Tuning a minibinder against an Xre-like antitoxin domain

The starting design is a 67-residue helical minibinder that lays its third helix across the target, with its first helix touching one edge. The target is an antitoxin Xre-like helix-turn-helix domain-containing protein from Pseudomonadota. Every structure and outcome here is a computer prediction, and nothing has been measured.

Target sequence: MPVAIQAQDFSKSQCAAGLRTALNILDKWKASSEQACQILRISRSTYTRAKQRDSEWAVGLDFDQMQRISLVLNIHAALRLVFDNPENVYGFPSMENRNEFFNGRAPLDIMAQGDMISLYETFRRIDALRGAQW

Starting binder sequence: MSERERVKRELKRALERLEREFNRSGRVSEEVKREFLRRAREFKRESSSEEDYPLSLLIRIFYYLIA

The two are predicted to dock like this:
Amino acid sequence: MPVAIQAQDFSKSQCAAGLRTALNILDKWKASSEQACQILRISRSTYTRAKQRDSEWAVGLDFDQMQRISLVLNIHAALRLVFDNPENVYGFPSMENRNEFFNGRAPLDIMAQGDMISLYETFRRIDALRGAQW
Amino acid sequence: MSERERVKRELKRALERLEREFNRSGRVSEEVKREFLRRAREFKRESSSEEDYPLSLLIRIFYYLIA
């Protein structure tokens, strides 16, 4: 039986580092704890543990959760390429957006719907802003 | 052994050391940071494979954490 690609490509320590990184980004975007949990598909207890500043911490995450972490980092990277100003990099996701995809809602609200497609499409639309200049 | 394989191996070693220090105290010595950054730059120049996805994600994670 072939072994599926799993979170075992990352140690529990590596998963914890990734989760903490994504949560730091989400905090700067002003995501609520509920939004962060929906975006990353983590429990409230996992969220609380990740926010503690303990030096020793490990967590197992599945492939879907690591993909969500990766997308948060990808969105952050795309914003850094679009905006030079940190206030815009961290402010844009919480601002209402008239683009037809966002339809007057903030990108963060769409991301927090909890499905992977909403998260991925938010990335695609923000990444496309890099190409809009041509 | 190819240059790409060597660069990948050296980056993994640098990541393991950085990860160990970070997990122990949340801090990383400047020597370990500089080595990681150097190896990450070499990796970006040599990388062309989707097989490297886990490693590229780890680079981005720790790049954020030590910045």
């Amino acid at each position: 039986m072939p072994v599926a690609i799993q979170a075992q490509d990352f140690s529990k320590s590596q998963c914890a580092a990734g989760l903490r990184t994504a949560l730091n980004i989400l905090d700067k975007w002003k995501a609520s704890s509920e939004q962060a949990c929906q975006i990353l598909r983590i429990s409230r207890s996992t969220y609380t543990r990740a926010k503690q500043r303990d030096s020793e911490w490990a967590v197992g995450l599945d492939f879907d959760q690591m993909q969500r972490i990766s997308l948060v980092l990808n969105i952050h990277a795309a914003l850094r390429l679009v905006f030079d100003n940190p206030e815009n990099v961290y402010g844009f996701p919480s601002m209402e957006n008239r683009n037809e995809f966002f339809n007057g809602r903030a990108p963060l609200d769409i991301m927090a719907q909890g499905d992977m497609i909403s998260l991925y499409e938010t990335f695609r639309r923000i990444d496309a802003l890099r190409g809009a200049q041509w | 052994m190819s240059e790409r394989e060597r660069v990948k191996r050296e980056l993994k070693r640098a990541l393991e050391r950085l990860e160990r220090e970070f997990n122990r105290s949340g801090r990383v010595s400047e020597e370990v940071k500089r080595e990681f950054l150097r190896r990450a730059r070499e990796f970006k120049r040599e990388s062309s494979s989707e097989e490297d996805y886990p490693l590229s994600l780890l680079i981005r994670i720790f790049y954020y954490l030590i910045a």

The binder's third helix runs from the target's Phe10 and Ser70, past Ala17 and Thr21, to Ile25 and His76. From the first helix, the binder's Glu19 and Asn23 hydrogen-bond to the target's Gln14 and Ser13, respectively. Each step makes one or more swaps in the running best and is judged against it.

1. Leu57, in the binder's third helix, rests against the target's Phe10 and Ser70. Is L57V expected to keep, gain or lose binding? It is likely to lose binding. Valine still reaches Phe10 but trades Ser70 for Met66, and the binder's Ile61 leaves the target's Ala17. Despite small gains elsewhere, the shorter side chain probably seats the helix less well.

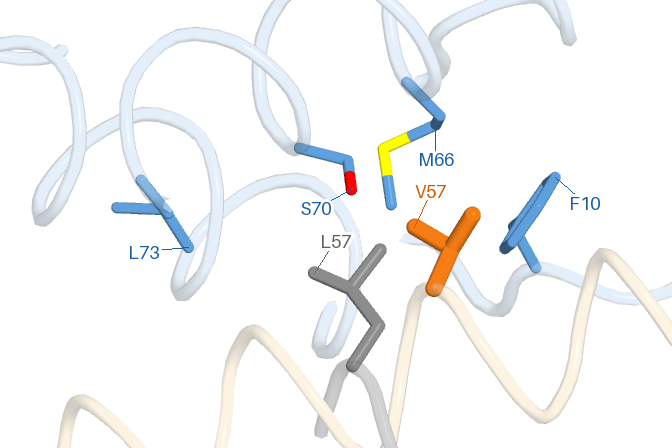
L57V beside the target's Phe10, Met66, Ser70 and Leu73, with the old side chain gray, the new one orange and target residues blue. In every panel, a dashed line is a polar contact in that particular model; a bond that most other predictions lack is treated as absent in the text.

2. Along that helix, Leu57 touches the target's Phe10 and Ser70, Ile61 covers Ala17 and Gly18, and Leu65 meets Thr21. What's the verdict on L57N, I61Y and L65S together? Unfavourable, with far weaker predicted binding. No reliable complex emerges. Making two greasy positions polar while enlarging a third plausibly ruins the fit, though no single swap can be blamed.

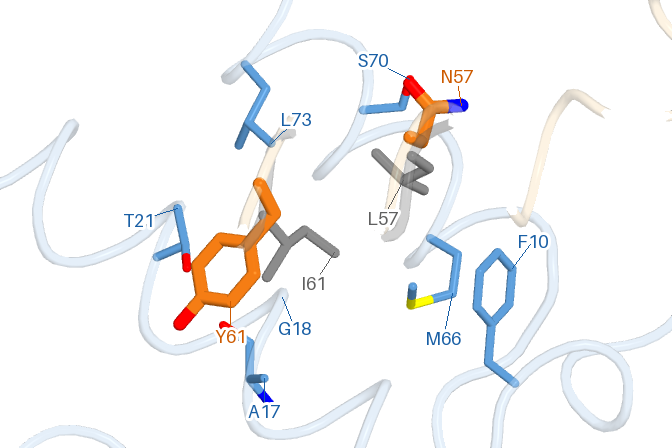
I61Y and L57N, overlaid on the earlier design's pose, near the target's Phe10, Ala17, Gly18 and Ser70.

3. Arg4, early in the binder's first helix, has no lasting contact with the target. What verdict would you give R4K? Neutral; predicted binding is about flat. Lysine keeps the positive charge and also stays clear of the target, which probably explains why little changes.

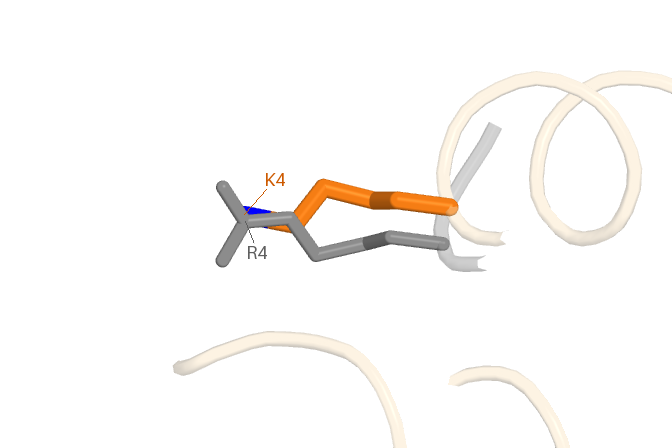
R4K, with no target residue near enough to draw.

4. The binder's Leu58 lies against the target's Phe10 and Gln14. Would you rate L58A positive, negative or null for affinity? Negative, the prediction says. Alanine loses Phe10 and only grazes Gln14, suggesting that a lone methyl group leaves this space underfilled.

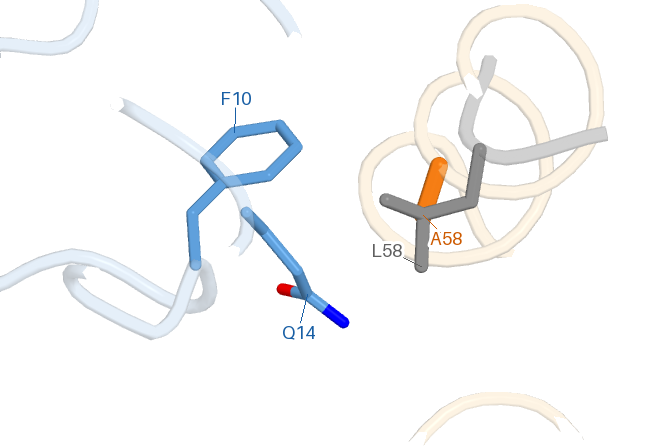
L58A with the target's Phe10 and Gln14.

5. Leu58 is therefore still in place against the target's Phe10 and Gln14. Should L58I keep, gain or lose binding? It is likely to keep it. Isoleucine touches both residues, so hydrophobic bulk seems to matter more here than exact branching. With nothing gained, leucine stays.

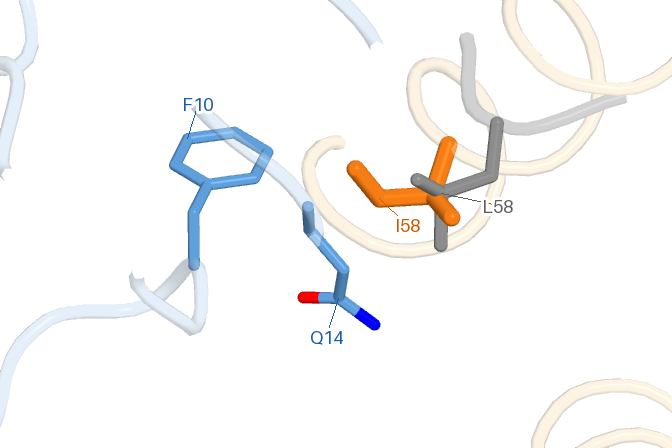
L58I with the target's Phe10 and Gln14.

6. Glu19, in the binder's first helix, leans on the target's Gln14 and hydrogen-bonds to it. What's the verdict on E19D? Unfavourable, with weaker binding expected. Aspartate bonds to the target's Ser13 instead. It has the same charge but is one carbon shorter, so the problem is probably reach.

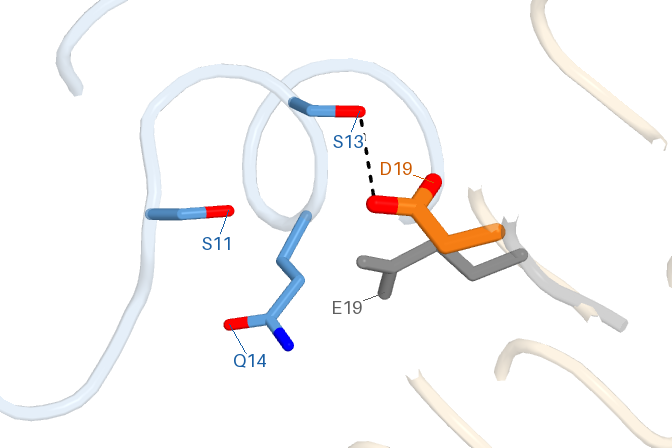
E19D near the target's Ser11, Ser13 and Gln14.

7. Tyr53, near the start of the binder's third helix, hydrogen-bonds to the target's Ser70. What verdict would you give Y53W? Favourable; predicted binding goes up. Tryptophan gives up that bond but nestles among the target's Phe10, Phe63, Met66, Gln67 and Ser70. Its broad ring appears to suit this largely hydrophobic patch, and the variant becomes the running best.

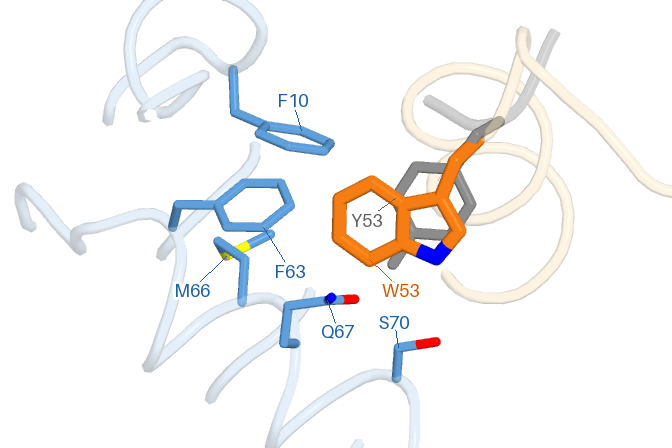
Y53W among the target's Phe10, Phe63, Met66, Gln67 and Ser70.

8. Next door, the binder's Pro54 touches the target's Asp9 and Phe10. Is P54S positive, negative or null for affinity? Null, most likely. Serine lets go of Asp9 but keeps Phe10, so proline's ring seems dispensable. The running best is unchanged.

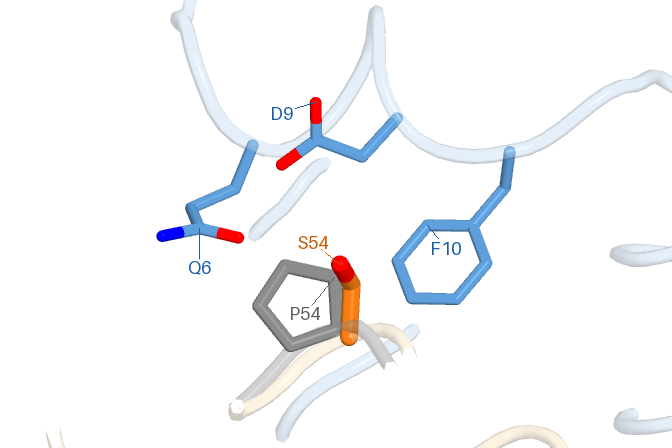
P54S near the target's Gln6, Asp9 and Phe10.

9. In the binder's first helix, Glu19 bonds to the target's Gln14, while Arg24 has no steady partner on the target. Are E19P and R24Q together expected to keep, gain or lose binding? They are likely to lose it. Proline touches the target's Ser13 and Gln14, and the new glutamine makes no steady contact. The binder's Leu15 backbone now bonds to Gln14, but its Asn23 loses Ser13. Removing glutamate's bond and putting proline inside a helix are plausible costs, though the swaps are not separated.

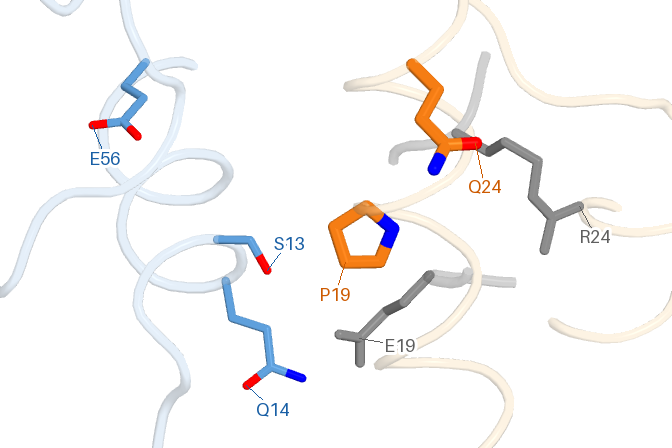
E19P and R24Q, with the target's Ser13, Gln14 and Glu56.

10. In the running best, Leu65, near the binder's end, sits against the target's Ala17. What's the verdict on L65Y? Unfavourable, with weaker predicted binding. Tyrosine only brushes Thr21. Its neighbour, the binder's Tyr64, picks up the target's Asn24 but loses Leu73 and a hydrogen bond to His76. The larger ring may fit poorly and unsettle this end of the helix.

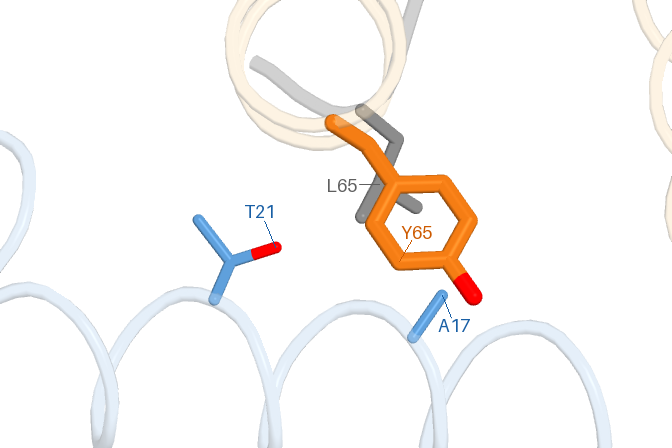
L65Y with the target's Ala17 and Thr21.

11. The binder's Tyr64 itself lies among the target's Thr21, Ile25, Leu73 and His76, hydrogen-bonding to the last. What verdict would you give Y64R? Unfavourable; predicted binding falls sharply. The variant finds no dependable position on the target. A flexible, charged side chain is probably a poor substitute for an aromatic ring in this partly hydrophobic pocket, especially near the target's Lys28.

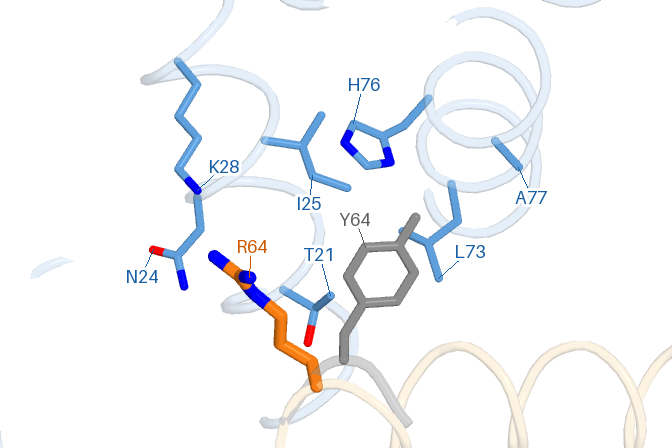
Y64R, overlaid on the earlier design's pose, near the target's Thr21, Ile25, Lys28, Leu73 and His76.

12. The binder's Asn23 bonds to the target's Ser13, Pro54 touches Asp9 and Phe10, and Leu65 meets Ala17. Would you rate N23R, P54S and L65I together as positive, negative or null for affinity? Positive, most likely. Arg23 makes a backbone hydrogen bond with the target's Ser55, Ser54 touches Gln8 and Phe10, and Ile65 skims Ala17 and Thr21. P54S alone changed little, so the other swaps or the combination presumably matter, but the contacts do not settle which. All three are carried forward.

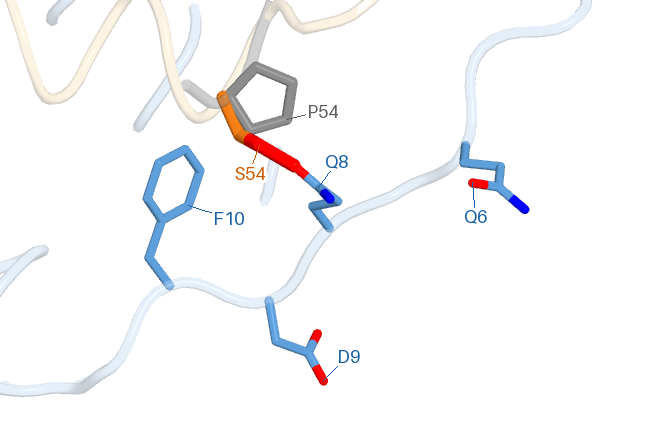
P54S near the target's Gln6, Gln8, Asp9 and Phe10.

13. Now the binder's Ser54 touches the target's Gln8 and Phe10, Arg60 bonds to Asn74, and Ile65 lightly meets Ala17 and Thr21. Should S54L, R60Q and I65M together keep, gain or lose binding? They are predicted to lose a great deal. The modelled arrangement is too uncertain to read contacts from. Leucine might crowd a spot that accepts compact proline or serine, but any of the swaps could contribute.

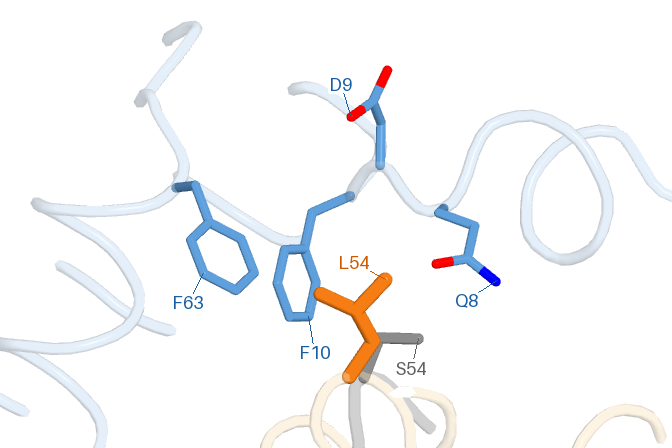
S54L near the target's Gln8, Asp9, Phe10 and Phe63.

14. Phe62, in the binder's third helix, rests on the target's Ala17. What's the verdict on F62L? Unfavourable, with weaker binding expected. Leucine makes no steady target contact, so the longer reach of the ring is probably needed to cover so small a residue.

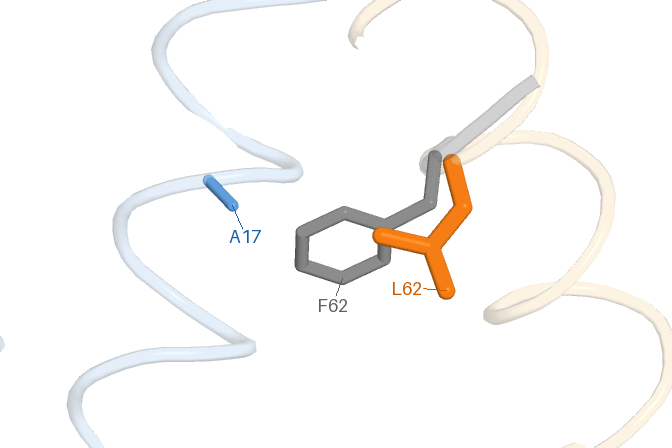
F62L with the target's Ala17.

15. Phe22, in the binder's first helix, has no steady target contact, while Arg60 bonds to the target's Asn74. What verdict would you give F22Y with R60M? Favourable; predicted binding goes up. Tyr22 also stays off the target, Met60 lies against Leu73 and Asn74, and the binder's Tyr64 gains the target's Asn24. Methionine's nonpolar chain may suit Leu73, although an indirect effect of Tyr22 cannot be excluded. Both swaps join the running best.

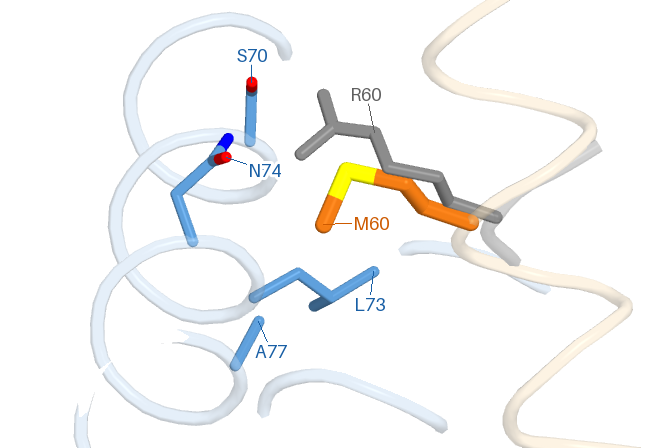
R60M near the target's Ser70, Leu73, Asn74 and Ala77.

16. Arg20, in the binder's first helix, makes no lasting contact with the target. Is R20K positive, negative or null for affinity? Null, most likely. Lysine preserves the charge and makes no steady contact either, so arginine stays.

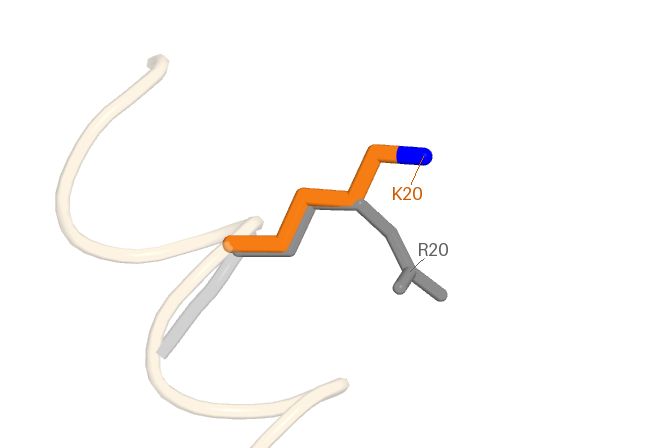
R20K, with no target residue close enough to show.

The best design overall comes from step 15 and carries F22Y, N23R, Y53W, P54S, R60M and L65I. It is predicted to bind far better than the start, with a confidently modelled interface in which Arg23 bonds to the target's Ser13.

Final binder sequence: MSERERVKRELKRALERLEREYRRSGRVSEEVKREFLRRAREFKRESSSEEDWSLSLLIMIFYYIIA

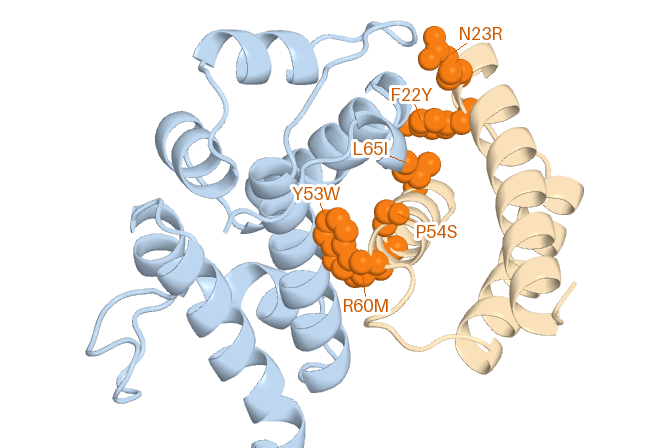
The whole final complex, with the target pale blue, the binder pale orange and side chains that differ from the start as orange spheres.

For this target, the predictions favour a hydrophobic helix face with an aromatic residue at each end: the binder's Trp53 against the target's Phe10, Phe63 and Met66, and its Tyr64 against Thr21, Ile25 and His76. Between them, they favour leucine at binder position 57, leucine or isoleucine at 58, and phenylalanine at 62, with Ile61 retained over the target's Ala17 and Gly18. At the edges, position 19 prefers glutamate, which reaches the target's Gln14, and 54 accepts proline or serine. Met60, Arg23, Tyr22 and Ile65 have support only in combinations.

The predictions argue against shrinking binder positions 19, 57, 58 or 62, and against arginine at 64 or tyrosine at 65. Exchanging arginine for lysine away from the interface offers little.